The starting design was a nanobody directed at a bacterial YCII-related domain-containing protein. Every complex described here was modelled, and every binding outcome is a prediction rather than a measurement.

Target sequence: MRFMVIVKASPESENGQMPTAEELTAMGNYNEELVKAGVMLAGDGLYPSSKGARVAFDAKGATTVIDGPFAETKELIAGFWIWELPSLQDAVEWLKKAPFQSGEVEIRQVHGAEAFEDVMTDEQKAQEDRLREQISARSQ

Starting nanobody: QVQLVESGGGLVQAGGSLRLSCAASGSISSFRTHGWYRQAPGKQRELVAAIYPGDIIIYADSVKGRFTLSRDNAKNTVYLQMNSLKPEDTAVYYCNVYDRRNYWGQGTQVTVSS

Residues are numbered sequentially along each chain, not by an antibody scheme. The nanobody's CDR2 lay against two target helices, one carrying Ala37 and the other Asp90 and Trp94. CDR1 and CDR3 met the target's loop residue Pro86, with CDR3 also reaching the strand residues Met1, Glu84 and Leu85. From the binder's framework, Tyr37 hydrogen-bonded to target Asp90, Leu47 rested on Gln89, Asp90 and Glu93, and Asp61 formed a salt bridge with Lys96. This was the first working design, and each candidate was built from the working design of its time. Mutated residues always belong to the binder.

## Candidate 1

Tyr52Leu was paired with Asn102Phe. In CDR2, Tyr52 had packed against target Ala37, Leu85 and Trp94 and hydrogen-bonded to Asp90. In CDR3, Asn102 had touched target Pro86 and bonded to its backbone. Predicted binding was greatly weakened relative to the working design. No reliable pose emerged. Both mutations removed hydrogen-bonding groups, but their effects could not be separated.

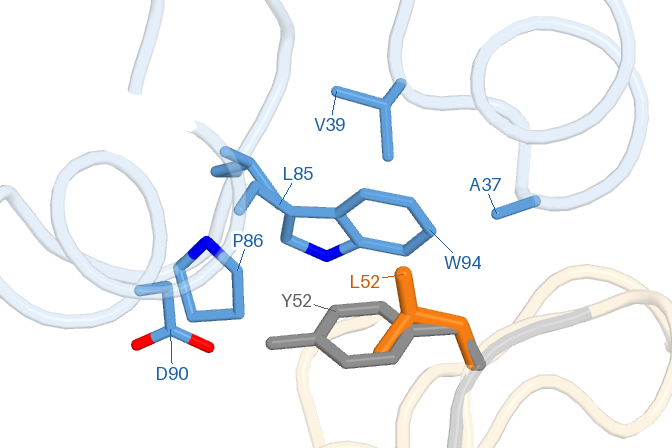
Tyr52Leu overlaid on the earlier pose near Ala37, Asp90 and Trp94, with the old side chain gray, the new one orange and target residues blue. Here and below, any dashes link polar atoms that lie close in one sampled model; only those that persist from model to model count as bonds in the text.

## Candidate 2

His34Met and Pro53Ala came together. His34, in CDR1, had no stable target contact, while Pro53, in CDR2, touched target Ala37. Relative to the working design, the pair seemed to favor complex formation in the model, and both were carried forward. Met34 made no lasting contact either, and Ala53 still touched Ala37. New hydrogen bonds joined binder Tyr37 to target Ser87 and the backbone of binder Arg45 to Gln89. The nanobody may have settled differently, though neither mutation could be credited alone.

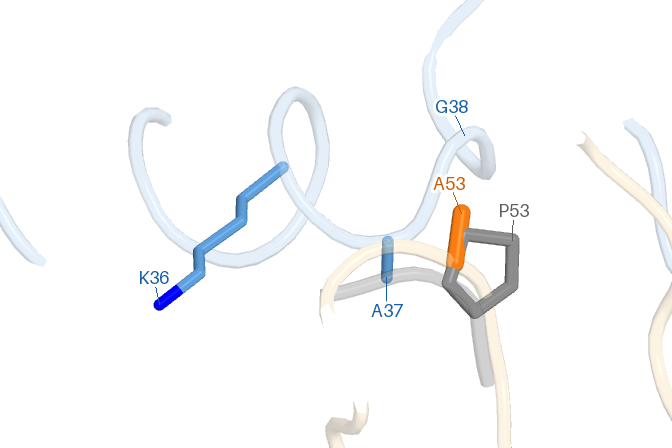
Pro53Ala beside target Lys36, Ala37 and Gly38.

## Candidate 3

Tyr52Ile put a branched aliphatic side chain where the tyrosine had spanned target Ala37, Leu85, Trp94 and Asp90. Afterwards, the binder was predicted to hold on far more loosely than the working design. The model could not place it with confidence. Hydrophobicity alone was apparently insufficient without the ring's reach and its hydroxyl.

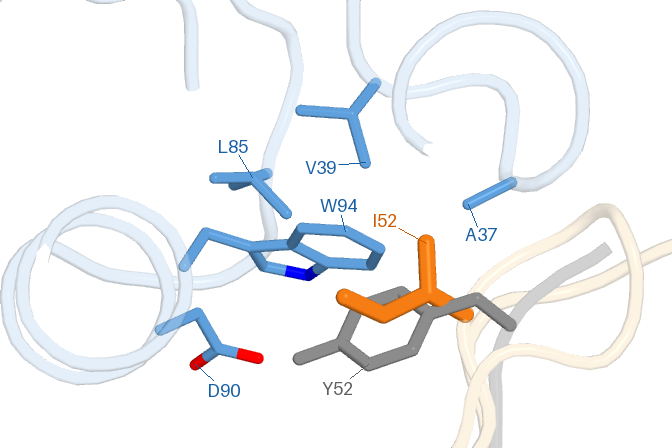
Tyr52Ile overlaid on the earlier pose, among target Ala37, Leu85, Asp90 and Trp94.

## Candidate 4

Tyr52Ser kept a hydroxyl but removed the ring that had lain against target Ala37, Leu85 and Trp94. Introduced into the binder, it severely compromised predicted affinity. Ser52 touched only Ala37, and binder Ile58 shifted from target Lys97 to Asp90. Serine was probably too short to fill the space or bond to Asp90.

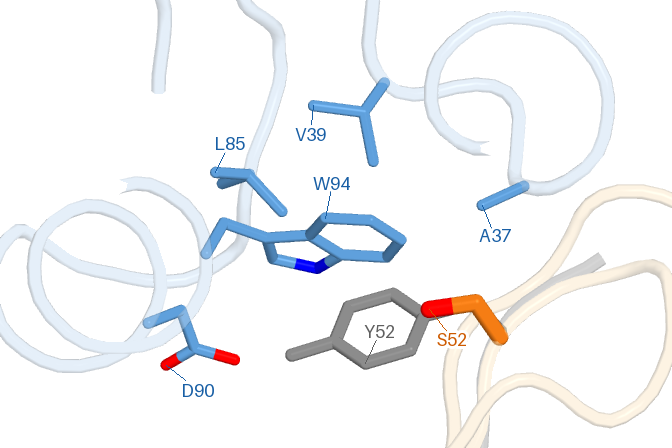
Tyr52Ser with target Ala37, Leu85, Asp90 and Trp94.

## Candidate 5

Asn102Met replaced the amide that had bonded to the backbone of target Pro86. The variant was predicted to be a far worse binder than the working design. Met102 still leaned on Pro86, but the hydrogen bond was gone, suggesting that nonpolar contact could not substitute for it.

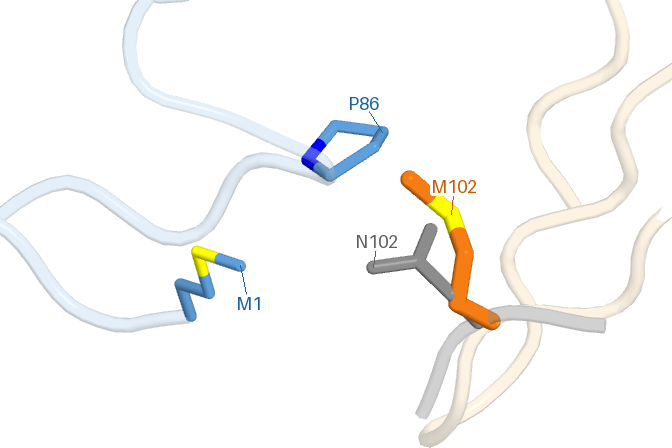
Asn102Met near target Met1 and Pro86.

## Candidate 6

Ala53Lys placed a long, charged side chain where alanine had touched target Ala37. Predicted binding was essentially unchanged, and the working design kept its alanine. Lys53 made the same contact and added none, perhaps because its charged end could point into solvent.

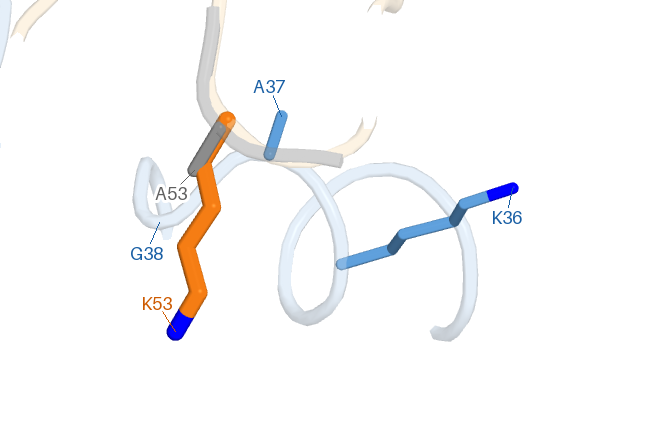
Ala53Lys beside target Lys36, Ala37 and Gly38.

## Candidate 7

Tyr52His accompanied Gly54Val in CDR2. The tyrosine had contacted target Ala37, Leu85, Asp90 and Trp94, whereas the glycine only grazed Lys36. Relative to the working design, the pair seemed to strongly disfavor the modelled complex. His52 touched Ala37 and Trp94 and hydrogen-bonded to Asp90 and Trp94, but missed Leu85. Val54 met Lys36, and binder Tyr37 lost its bond to Asp90. Either the smaller ring or a stiffer loop could have been responsible.

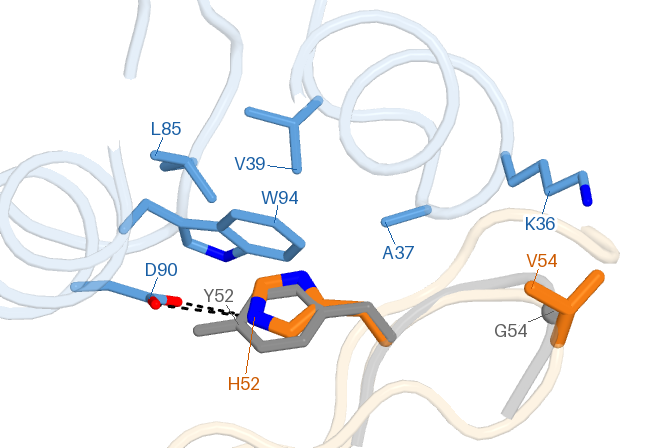
Tyr52His and Gly54Val with target Lys36, Ala37, Leu85, Asp90 and Trp94.

## Candidate 8

Ile58Tyr was combined with Tyr98Phe. Ile58, in CDR2, had rested on target Glu93, Trp94 and Lys97. Tyr98, in CDR3, had covered target Glu84, Leu85 and Pro86 and hydrogen-bonded to Glu84 and the Met1 backbone. After these mutations, the binder's predicted hold was much looser than the working design's. Phe98 kept the packing but neither bond, and Tyr58 touched only Glu93. Binder Thr33, Arg45 and Ile56 also lost contacts. Either mutation could plausibly have unsettled the interface.

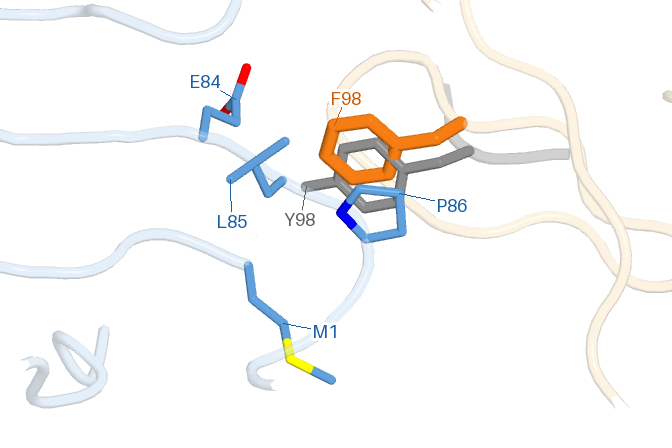
Tyr98Phe against target Met1, Glu84, Leu85 and Pro86.

## Candidate 9

Tyr52Arg offered a positive charge where tyrosine had bonded to target Asp90 and packed on Ala37, Leu85 and Trp94. The resulting predicted affinity was badly compromised, and no dependable pose was found. Arginine can pair with aspartate, but these largely nonpolar surroundings probably suited it poorly.

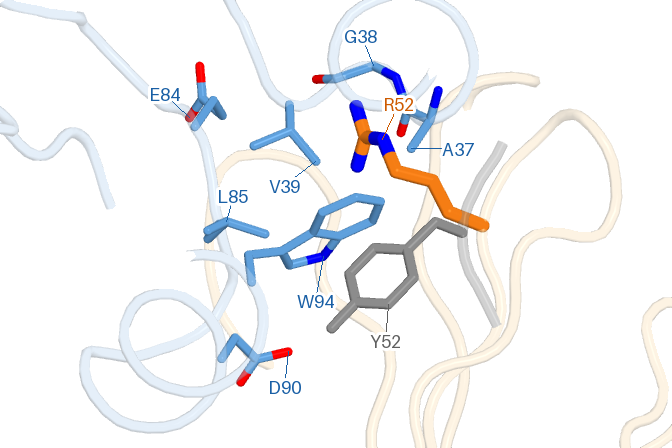
Tyr52Arg overlaid on the earlier pose, near target Ala37, Leu85, Asp90 and Trp94.

## Candidate 10

Ile56Arg and Ile58Phe altered two CDR2 residues. Ile56 had touched target Glu33, Lys36, Ala37 and Trp94, and Ile58 had touched Glu93, Trp94 and Lys97. The variant was computed to be a worse binder than the working design. Arg56 retained only Trp94, and Phe58 only Glu93. Binder Tyr37 lost its bond to Ser87, and binder Lys64 approached the like-charged target Lys97. The larger side chains seemed to fit the helices less closely.

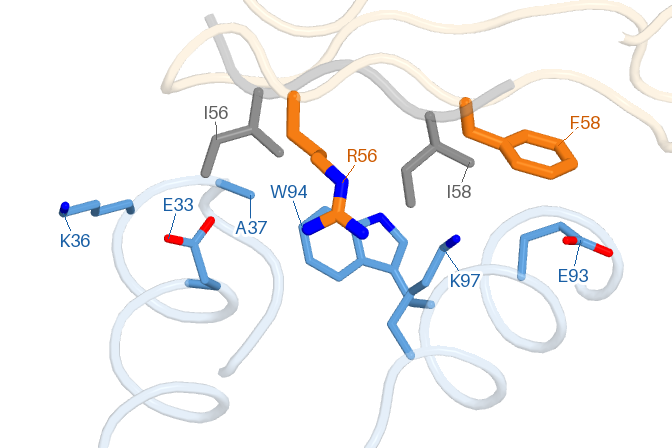
Ile56Arg and Ile58Phe with target Glu33, Lys36, Ala37, Glu93, Trp94 and Lys97.

## Candidate 11

Ile58Phe was then made alone, replacing the side chain that met target Glu93, Trp94 and Lys97. Predicted binding was weakened relative to the working design. Phe58 again touched only Glu93, although binder Asp61 was no longer close to that like charge. As with Tyr58, the ring apparently could not nestle against Trp94 the way isoleucine did.

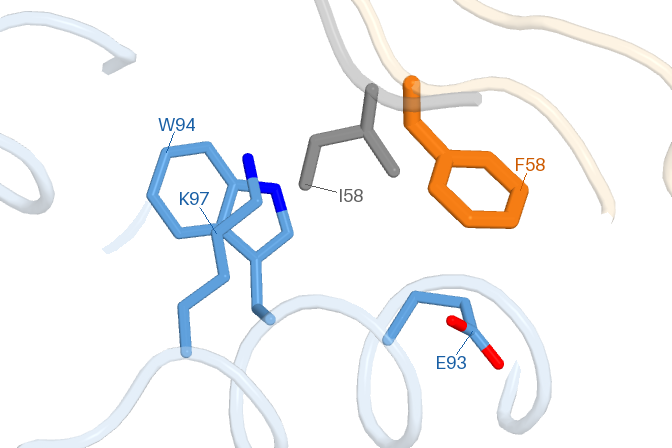
Ile58Phe beside target Glu93, Trp94 and Lys97.

## Candidate 12

Tyr52Phe removed the hydroxyl that had bonded to target Asp90, and Gly54Ser added one where glycine had brushed Lys36. Relative to the working design, the pair seemed to disfavor complex formation in the model. Phe52 kept the tyrosine's packing and added target Val39 and Pro86, Ser54 bonded to the Lys36 backbone, and binder Ile58 traded Lys97 for Asp90. The setback was milder than with other replacements of Tyr52, which suggested that the ring did much of the work. The remaining cost might have come from the missing Asp90 bond or from Ser54.

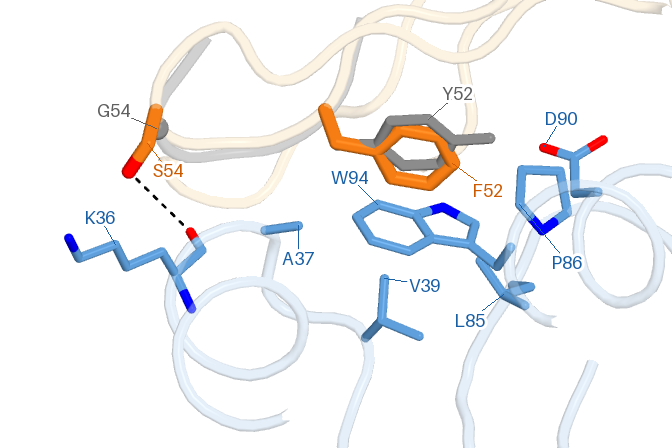
Tyr52Phe and Gly54Ser with target Lys36, Ala37, Val39, Leu85, Pro86, Asp90 and Trp94.

## Candidate 13

Thr33Met came with Tyr52Asp. Thr33, in CDR1, had touched target Pro86, and Tyr52 had contacted Ala37, Leu85, Asp90 and Trp94. With both mutations, the binder was expected to hold on far more loosely than the working design. Its placement was uncertain. Asp52 would have put a negative charge near Asp90 while removing the ring, but the role of Met33 remained unknown.

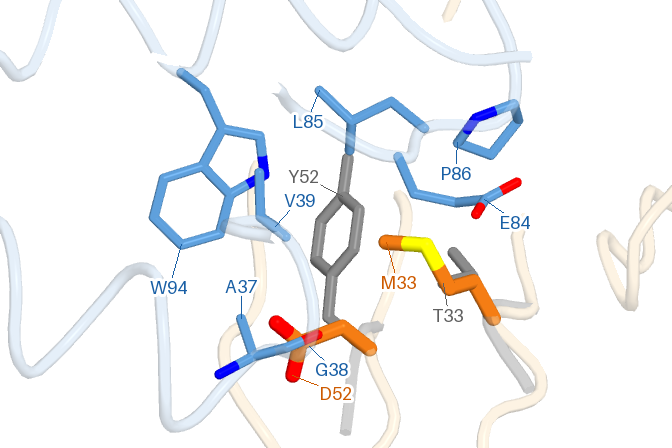
Tyr52Asp and Thr33Met overlaid on the earlier pose, near target Ala37, Leu85, Pro86 and Trp94.

## Candidate 14

Thr33Val exchanged a hydroxyl for a methyl group on the residue touching target Pro86. Introduced into the binder, it improved predicted affinity and joined the working design. Val33 kept that contact. Binder Arg32 gained a hydrogen bond to the target's Gly38 backbone, Tyr52 reached Val39, and Ile58 moved from Lys97 to Asp90. A nonpolar side chain of the same shape probably suited the proline ring better.

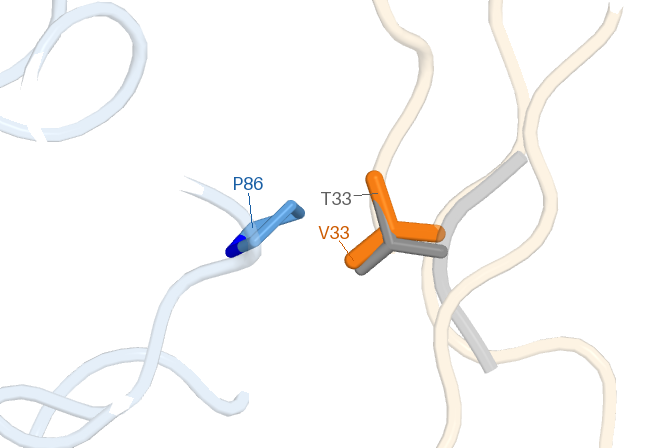
Thr33Val against target Pro86.

## Candidate 15

Tyr98Ile removed the ring lying over target Glu84, Leu85 and Pro86, along with the hydroxyl that bonded to Met1 and Glu84. The variant was predicted to be a much poorer binder than the working design. Ile98 touched only Pro86. Binder Tyr37 gained packing on Pro86 and Asp90, but Tyr37, Arg45 and Asn102 each lost a hydrogen bond. The tyrosine therefore seemed to steady its neighbors as well.

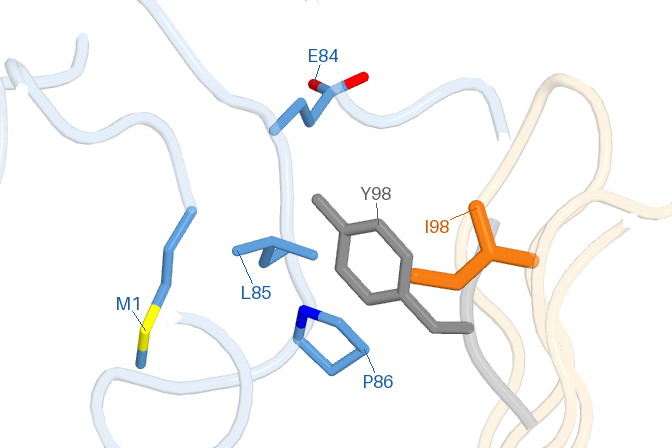
Tyr98Ile with target Met1, Glu84, Leu85 and Pro86.

## Candidate 16

Ile56Pro changed the residue that bridged target Glu33, Lys36, Ala37 and Trp94. Predicted binding was weakened relative to the working design. Pro56 retained only Trp94. Binder Tyr52 lost Ala37 and Val39, and Ile58 swung from Asp90 back to Lys97. Like arginine earlier, proline failed to span both helices, and it may also have reshaped CDR2.

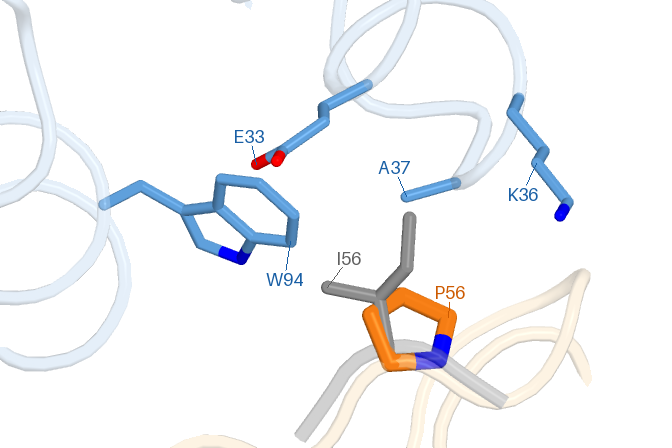
Ile56Pro with target Glu33, Lys36, Ala37 and Trp94.

## What the predictions favored

The best design was candidate 14, carrying Thr33Val, His34Met and Pro53Ala. It was predicted to bind far better than the starting nanobody, with moderate confidence in the modelled interface.

Final nanobody: QVQLVESGGGLVQAGGSLRLSCAASGSISSFRVMGWYRQAPGKQRELVAAIYAGDIIIYADSVKGRFTLSRDNAKNTVYLQMNSLKPEDTAVYYCNVYDRRNYWGQGTQVTVSS

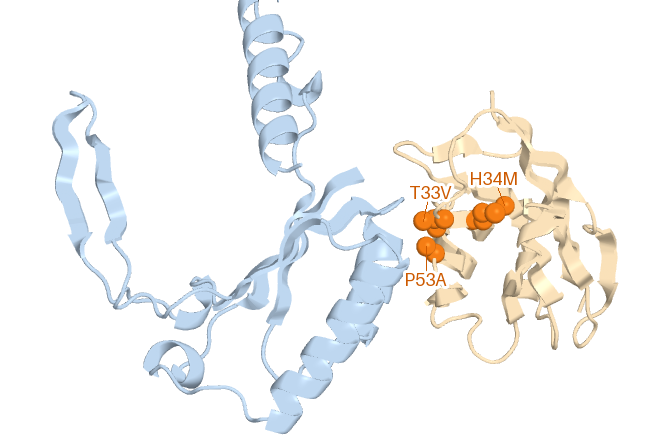
The final complex, with the target pale blue, the binder pale orange and side chains differing from the start as orange spheres.

The predictions favored two binder tyrosines that each combined packing with hydrogen bonding: Tyr52, among target Ala37, Val39, Leu85, Asp90 and Trp94, and Tyr98, over Met1 and Glu84 through Pro86. Target Pro86 was best served by a small nonpolar side chain at binder position 33 and by Asn102 bonding to its backbone. Isoleucines at 56 and 58 suited the helices around Trp94, while position 53 accepted either alanine or lysine. The models argued against small, aliphatic or charged residues at 52, aromatic rings at 58, proline at 56, and nonpolar replacements that gave up the hydrogen bonds at 98 or 102.